The target was a cupin type-2 domain-containing protein from Bradyrhizobium.

Target sequence: MKWCLGVLIAGVLISAASAQDSPFRKELKRADLSGTNMEVITSINEIKPGDSSALHVHHGEESFYVVSGGTIELPDGKQVPFPTGTTGINRRDVPHGAFKVVGDKPIVYLSTHIVDKGVPLYDTPK

Starting nanobody, numbered sequentially along the chain: QVQLVESGGGLVQAGGSLRLSCVVSGSVSSLYEIGWYRQAPGKQRELVAAILFTGYKYYVDSVKGRFTISKDNAKKTVYLQMNSLKPEDTADYFCNLLIAGPLSQEVWGQGTQVTVSS

In silico complex, binder last:
Amino acid sequence: MKWCLGVLIAGVLISAASAQDSPFRKELKRADLSGTNMEVITSINEIKPGDSSALHVHHGEESFYVVSGGTIELPDGKQVPFPTGTTGINRRDVPHGAFKVVGDKPIVYLSTHIVDKGVPLYDTPK
Amino acid sequence: QVQLVESGGGLVQAGGSLRLSCVVSGSVSSLYEIGWYRQAPGKQRELVAAILFTGYKYYVDSVKGRFTISKDNAKKTVYLQMNSLKPEDTADYFCNLLIAGPLSQEVWGQGTQVTVSS
């Protein structure tokens, strides 16, 4: 039985939100959404060739804008462009993600989540 | 230029079925989402079902288990099979295409009316 207890606990504070939800997301800003029990989170996301976004949901809406596009591989193996300037909204509890970045450059996108406070930003589809 | 034409609406008794079709004309070479919205009089247009960018199928909770979205790539057609229809499903149904890219182009069809009588 191996018990390196105190050291691991000290590390948790730094990355609880970012380590749990996505290795590709860097949080830029966070604020309460006035008059609600929700919060606003703006992040930059970078997914390098060879890395994959997992299928997930959020408990609120996510608006995104592709800052630097590239090519993705879908679960069926089809490779398609994911162009710079692509904009969309991932709706509350609607599954999204599930793609691999391919080619020679990362895909970078800005995202803003408007989500319920007190729950993980990333969750598994039911 | 991409265009969408819906068909298959009509009058049906509660508990019945309808199949809506959306024919896509033109070429789409970018990643896209395609789906069905509906709008009842005096209400906002709501998403009903969609085939998302990744191929995942979304359904609003009120239609899960009753409606099925599918596509036939050879016919460039997206279908909405609507079973166990309820009066609350009465609405104008619209096909929608969202094409990935700069200025993310959105295309709407003209709509097809579905009326479910009790």
């Amino acid at each position: 039985m191996k018990w390196c207890l105190g050291v691991l606990i000290a590390g948790v504070l730094i990355s609880a939100a970012s380590a749990q939800d996505s290795p590709f997301r860097k949080e830029l800003k966070r604020a309460d959404l006035s008059g609600t029990n929700m919060e606003v989170i703006t992040s930059i996301n970078e997914i390098k060739p060879g890395d994959s976004s997992a299928l997930h949901v959020h408990h609120g809406e996510e608006s995104f804008y592709v800052v630097s596009g590239g090519t993705i591989e879908l679960p069926d193996g089809k490779q398609v462009p994911f162009p710079t300037g692509t904009t969309g909204i991932n709706r509350r509890d609607v599954p999204h993600g599930a793609f691999k970045v391919v080619g020679d450059k990362p895909i970078v996108y800005l995202s803003t989540h408007i989500v319920d406070k007190g729950v993980p930003l990333y969750d598994t589809p039911k | 230029q991409v265009q969408l034409v819906e068909s298959g609406g009509g009058l049906v008794q509660a508990g019945g079925s309808l199949r809506l079709s959306c024919v896509v004309s033109g070429s789409v070479s970018s990643l896209y989402e395609i789906g069905w919205y509906r709008q009842a009089p005096g209400k906002q247009r709501e998403l009903v079902a969609a085939i998302l960018f990744t191929g995942y199928k979304y359904y609003v909770d009120s239609v899960k288990g009753r409606f099925t979205i599918s596509k036939d790539n050879a016919k460039k057609t997206v279908y909405l099979q609507m079973n166990s229809l309820k009066p609350e499903d009465t609405a104008d149904y619209f096909c929608n295409l969202l094409i990935a890219g700069p200025l993310s182009q959105e295309v709407w069809g003209q709509g097809t009316q579905v009326t479910v009588s009790s």

All structures and changes in binding described here were computed predictions, not laboratory measurements.

The first variant carried P102R in the nanobody's CDR3, where the proline had lain at the fringe of the target's P83, T84 and G85. The replacement was predicted to be harmful. No reliable binding pose emerged, so the contacts offered no explanation, and the starting design remained the baseline.

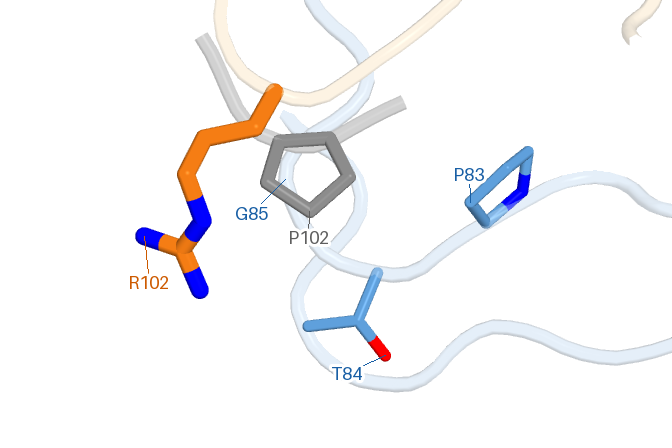
P102R beside the target's P83, T84 and G85, with the old side chain gray, the new one orange and target residues blue. Only one of the repeated predictions is pictured each time, with dashes for its possible hydrogen bonds; the text counts only contacts that most of the models share.

L52T/Y56F/K57Y/L103N combined changes in CDR2 and CDR3. L52 had grazed the target's V94 and P95, Y56 had rested against its L55 and P95, K57 had made no lasting contact, and L103 had brushed its G85. The set was predicted to be helpful and became the baseline. F56 added the target's A98 to its neighbors, while T52 and Y57 lightly touched its V94. In CDR3, N103 formed a backbone-to-backbone hydrogen bond with the target's G85, and S104 settled against its T87. Losing the tyrosine hydroxyl may have suited the nonpolar patch, but no single replacement could be credited.

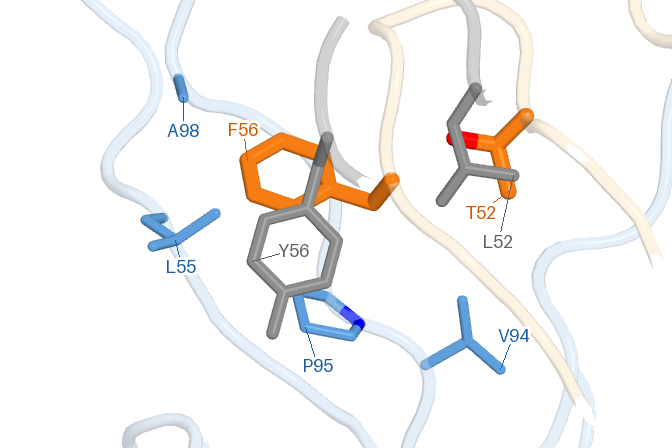
Y56F and L52T near the target's L55, V94, P95 and A98.

A100T enlarged a CDR3 residue that had sat against the target's T86. It was predicted to be very helpful and was carried forward. The pose shifted, placing T100 against the target's F64 and F82, aromatic residues on its strands. The binder's Y37 gained a hydrogen bond to the target's R91, and F53 and T54 met its L74 and P75. In exchange, L47 left the target's R91, F53 left its F64, and F56 left its P95. Threonine's short branch probably reached the aromatic rings better than alanine could, although the repositioning may also have contributed.

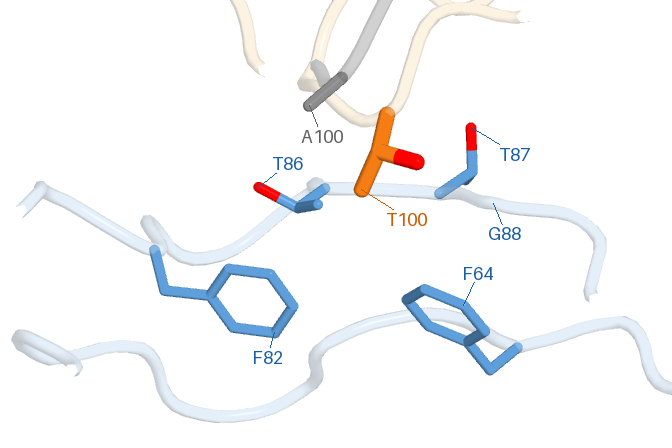
A100T with the target's F64, F82, T86, T87 and G88, the old binder laid onto the new pose.

In CDR2, T52E replaced a threonine that only skimmed the target's V94 and P95. This was predicted to be very harmful. The glutamate pressed against the target's V94 and H96, and the salt bridge from the binder's D61 to the target's K126 disappeared. Closer contact was no advantage here, perhaps because it put a long, charged side chain beside a largely nonpolar stretch of loop.

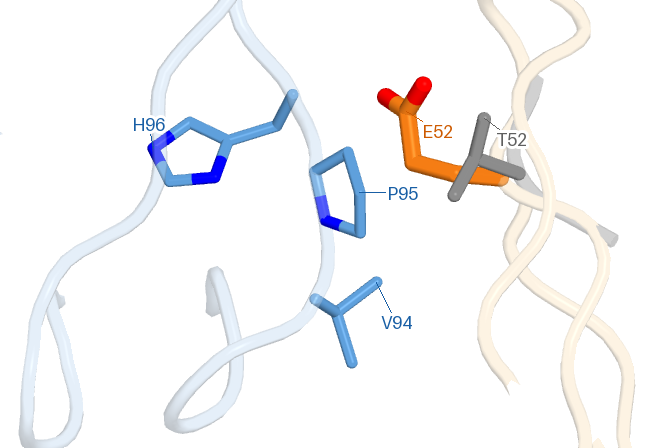
T52E beside the target's V94, P95 and H96.

L98H altered a CDR3 leucine in light contact with the target's I89 and R91. The prediction marked it as strongly harmful. Histidine only brushed the target's G88 and I89. The binder's P102 gained contact with the target's G85, but G101 and S104 lost their hydrogen bonds to its T87, and T54 left its P75. A rigid, polar ring may have fitted less well than leucine and unsettled the loop.

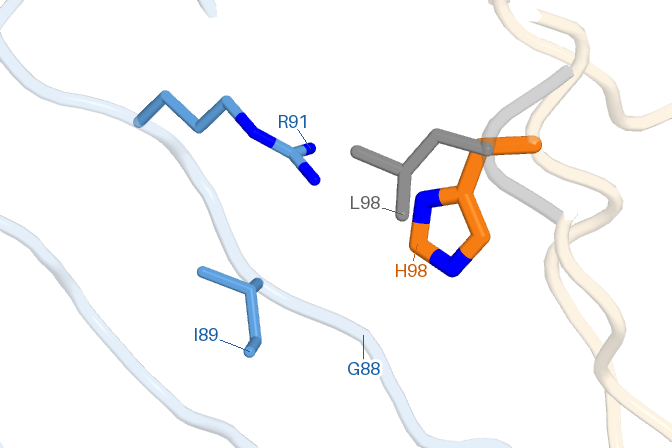
L98H near the target's G88, I89 and R91.

The next variant was T52F/F53I/F56G/S104D. Besides the lightly engaged T52, it replaced F53, which lay against the target's L74, F56, which covered its L55, P75 and A98, and S104, which hydrogen-bonded to its T87. The combination was predicted to be very harmful, and its placement on the target was uncertain. Removing both existing CDR2 phenylalanine rings plausibly cost nonpolar contact, though the effects could not be separated.

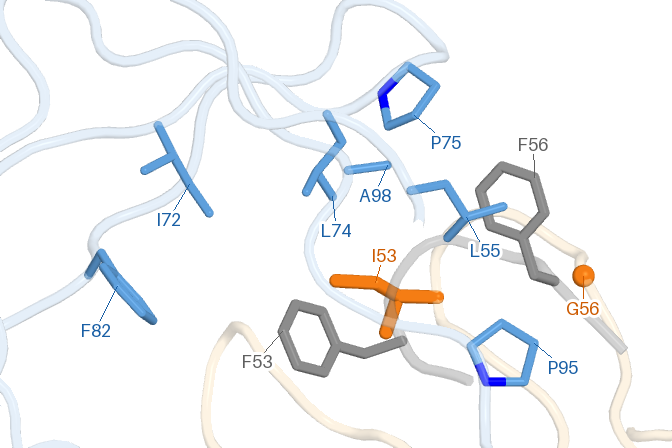
F56G and F53I with the target's L55, I72, L74, P75, F82, P95 and A98.

F56L/Y58R/L98R changed the same F56, along with Y58, which lay along the target's D93, V94 and P95, and L98, near its I89 and R91. These replacements too were predicted to be severely harmful, and gave no dependable pose. Arginines may have been poor partners for nonpolar surfaces close to the target's own R91 and R92.

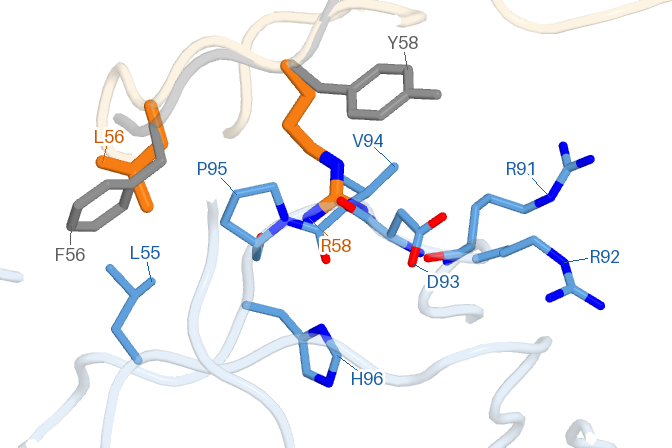
Y58R and F56L near the target's L55 and R91 through H96, the variant laid onto the earlier design's pose.

In L31F/I99F/S104L, the CDR1 leucine had nestled against the target's V80 and F82, while I99 had grazed its T87 and S104 had hydrogen-bonded to it. The variant was predicted to be highly harmful. Neither new phenylalanine kept a steady contact, and L104 touched the target's T87 without the hydrogen bond. The binder's Y32 instead met the target's F64 and F82 and bonded to its N90, while G101 lost its backbone bond to the target's T87 and P102 left its P83. The new CDR1 contacts apparently did not make up for those lost.

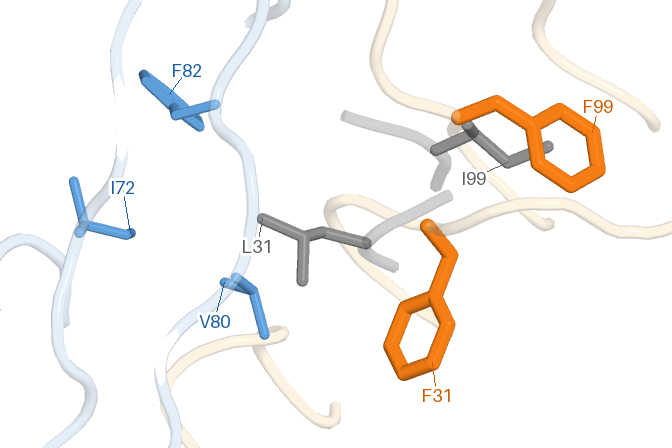
L31F and I99F with the target's I72, V80 and F82.

T52L/Y57K/Q105R restored two starting CDR2 residues and changed one in CDR3. T52 had been just within reach of the target's V94 and P95, Y57 had skimmed its P95, and Q105 had held no steady contact. Together they were predicted to be very harmful. L52 lay more firmly on the target's V94 and P95, K57 and R105 found no partner, and Y58 lost touch with the target's D93. Crowding at position 52 was possible, but such modest changes did not explain the size of the setback.

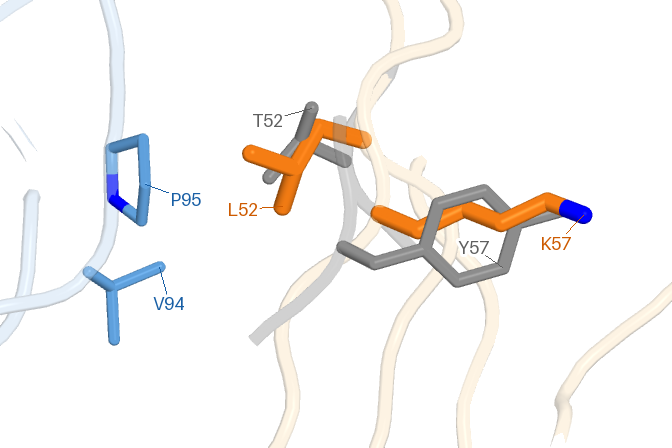
T52L and Y57K beside the target's V94 and P95.

T100Q replaced the CDR3 threonine seated against the target's F64 and F82. On its own, it was predicted to be strongly harmful. Glutamine made only glancing contacts with the target's F64 and T86 through I89, and no longer reached its F82. The long, polar side chain probably could not fit the aromatic site as threonine had.

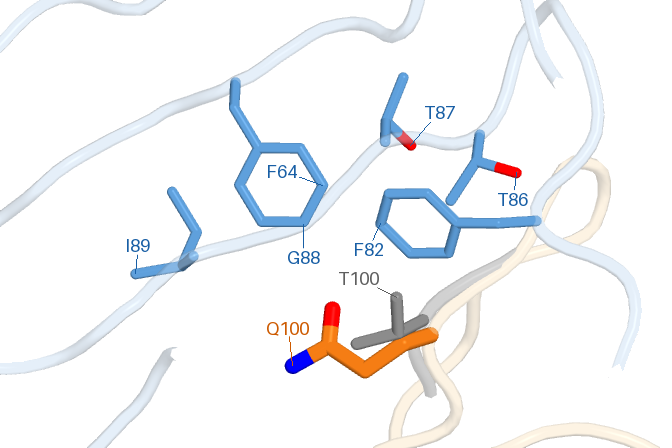
T100Q among the target's F64, F82, T86, T87, G88 and I89.

L31I/T52L/F56Y/P102A involved all three CDRs. L31 had contacted the target's V80 and F82, T52 the edge of its V94 and P95, F56 its L55, P75 and A98, and P102 its P83. The result was predicted to be very harmful. The complex could not be modelled with confidence, leaving the cause unresolved despite the fairly conservative chemistry.

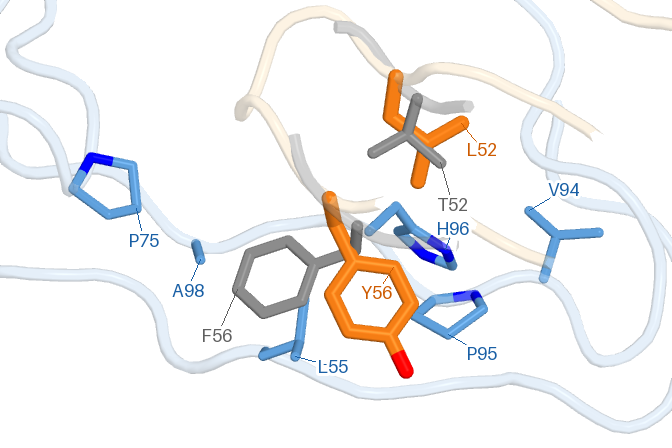
F56Y and T52L near the target's L55, P75, V94, P95, H96 and A98.

Y57K/T100I/G101Y/P102R mostly concerned the CDR3 tip. T100 had touched the target's F64 and F82, G101 had bonded backbone to backbone with its T87, and P102 had leaned on its P83; Y57 had grazed its P95. This set was predicted to be severely harmful. I100 only brushed the target's F82 and T86, and Y101 met its P83 but lost the backbone bond. R102 lay against the target's G85 and bonded to its T84 backbone, and S104 bonded to its T87 backbone. K57 was left without a partner, and F53 left the target's L74. The bulkier tip probably could not sit as closely along the strand.

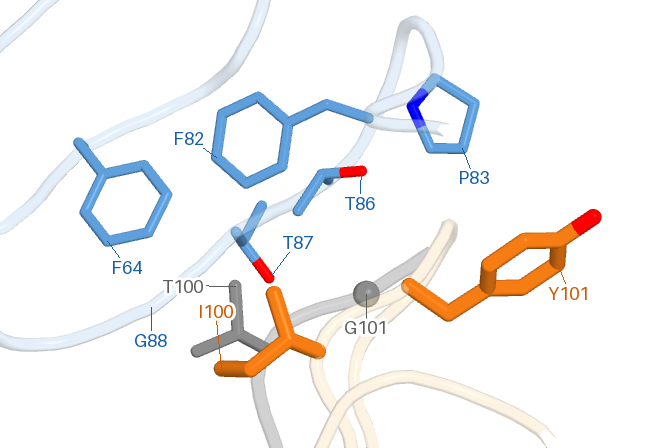
G101Y and T100I with the target's F64, F82, P83, T86, T87 and G88.

L31I/T52I/Y58W changed the leucine on the target's V80 and F82, the threonine near its V94 and P95, and the tyrosine along its D93 through P95. Computation judged the variant very harmful. I31 lost steady contact, I52 remained peripheral, and W58 lay on the target's V94 and P95 while bonding to its D93 backbone. The binder's Y32 again engaged the target's F64, F82 and N90, as G101 lost the target's T87, P102 its P83, and T54 its P75. The resemblance to L31F/I99F/S104L suggested that dislodging position 31 could disturb CDR3 too.

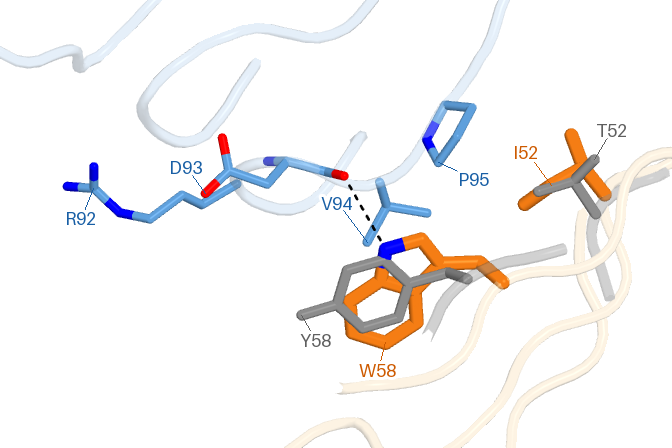
Y58W and T52I beside the target's R92, D93, V94 and P95.

E33D/I34V/P102V shortened two CDR1 residues and replaced the CDR3 proline. E33 had skimmed the target's V94, I34 had made no lasting contact, and P102 had rested on its P83. The variant was predicted to be helpful and took over as the baseline. D33 and V34 had no steady partners, V102 lay against the target's G85, and the G101 backbone gained a further hydrogen bond to its T87. Y58 lost the target's P95, and S104 lost its bond to the target's T87. Removing proline may have let the loop settle along the strand, although the CDR1 replacements could also have mattered.

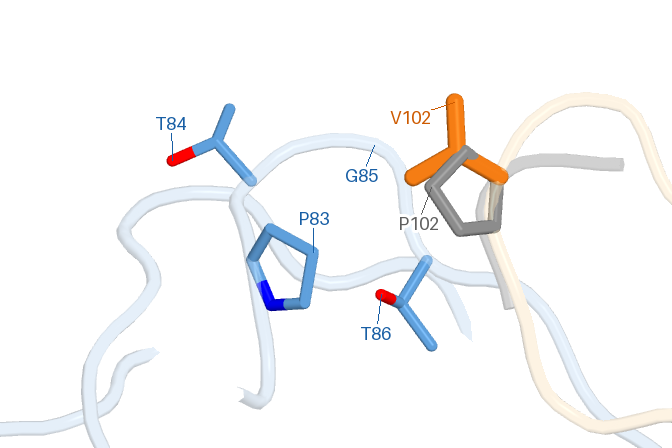
P102V near the target's P83, T84, G85 and T86.

Y57E replaced the CDR2 tyrosine that lightly touched the target's P95. It was predicted to be harmful. Glutamate kept the same faint contact, so the interface did not explain the outcome; the ring may have helped support CDR2 itself.

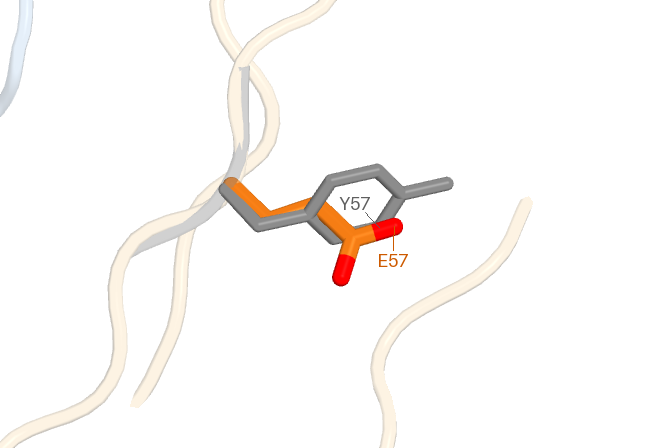
Y57E, with no target residue close enough to be drawn.

In L31I/F56Y/Y57K/Y58F, L31 had lain against the target's V80 and F82, F56 against its L55, P95 and A98, Y57 near its P95, and Y58 against its D93 and V94. The combination was predicted to be very harmful. I31 kept the leucine's contacts this time, Y56 and K57 both lost the target's P95, and F58 gained it. These small differences gave no clear cause, though the variant reversed two replacements from the helpful CDR2 set.

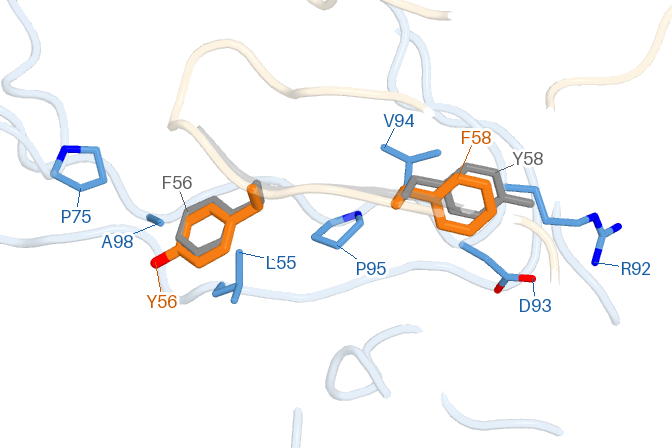
F56Y and Y58F with the target's L55, P75, R92 through P95 and A98.

L31M/F56M/G101S put methionines in place of the leucine on the target's V80 and F82 and the phenylalanine on its L55, P95 and A98, and changed the glycine bonded to its T87. It was predicted to be harmful. M31 lost the target's V80, M56 its A98, and T100 its F82. S101 preserved the backbone bonds, and S104 regained its bond to the target's T87. Reduced nonpolar contact therefore seemed a likelier cause than the serine.

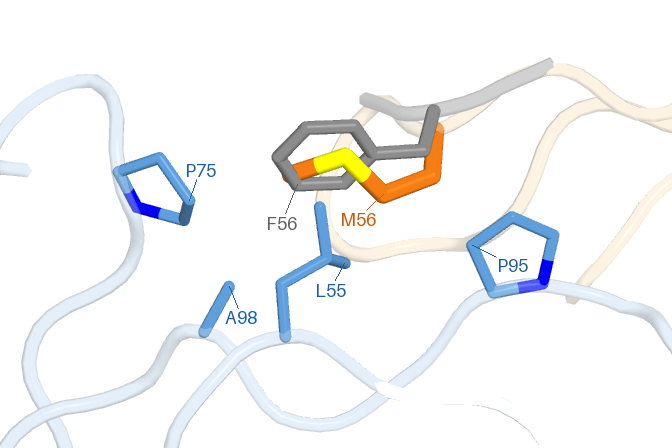
F56M near the target's L55, P75, P95 and A98.

L98Y replaced the CDR3 leucine, which by then sat firmly against the target's I89. The change was predicted to be harmful. Tyrosine contacted the target's G88 and I89 and bonded to the I89 backbone, S104 bonded to the target's T87, and the binder's K64 moved away from the like-charged target K126. Despite these apparent gains, T100 lost the target's F82. As with histidine, a ring here may have displaced more valuable CDR3 contacts.

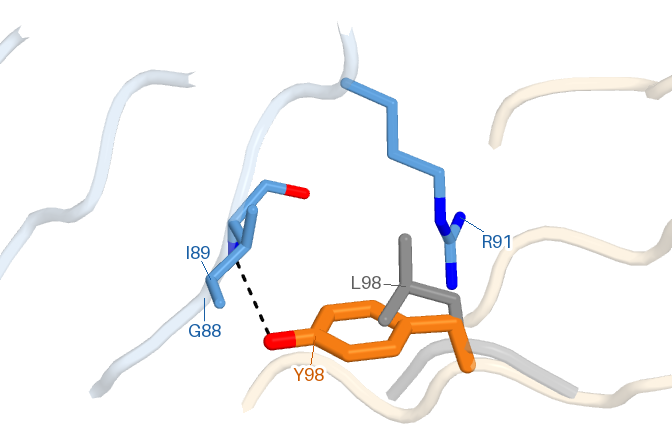
L98Y beside the target's G88, I89 and R91.

The best design overall carried E33D/I34V/L52T/Y56F/K57Y/A100T/P102V/L103N. It had a confidently modelled interface and was predicted to bind far better than the starting nanobody.

Final sequence: QVQLVESGGGLVQAGGSLRLSCVVSGSVSSLYDVGWYRQAPGKQRELVAAITFTGFYYYVDSVKGRFTISKDNAKKTVYLQMNSLKPEDTADYFCNLLITGVNSQEVWGQGTQVTVSS

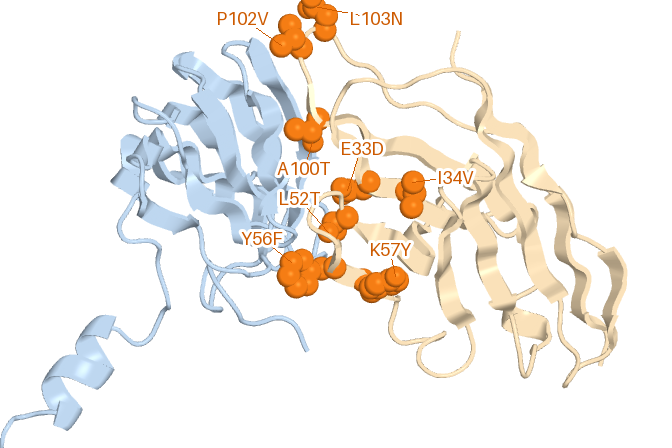
The whole final complex, with the target pale blue, the binder pale orange and side chains that differ from the start as orange spheres.

The predictions favored a compact threonine at binder position 100 against the target's F64 and F82, the only replacement shown to help alone. Around it, they favored leucine at 31 on the target's V80 and F82, leucine at 98 on its I89, a small residue at 101 bonding through its backbone to the target's T87, and valine at 102 beside its G85. In CDR2, the preferred design placed F53 on the target's L74, T54 on its P75, F56 on its L55, P95 and A98, and Y58 along its D93 and V94, with a small threonine at 52 and tyrosine at 57. Many of these preferences rested on combined replacements and were less certain. Polar support came from the binder's Y37 and E106 at the target's R91, and from D61 at its K126.

The predictions disfavored longer side chains at 52 and 100, rings at 98, charge at 57, arginine at 102, and the loss of L31 or the CDR2 aromatics. New contacts generally did not compensate when CDR3 lost its hold on the target's F82 or its backbone pairing with the target's T87.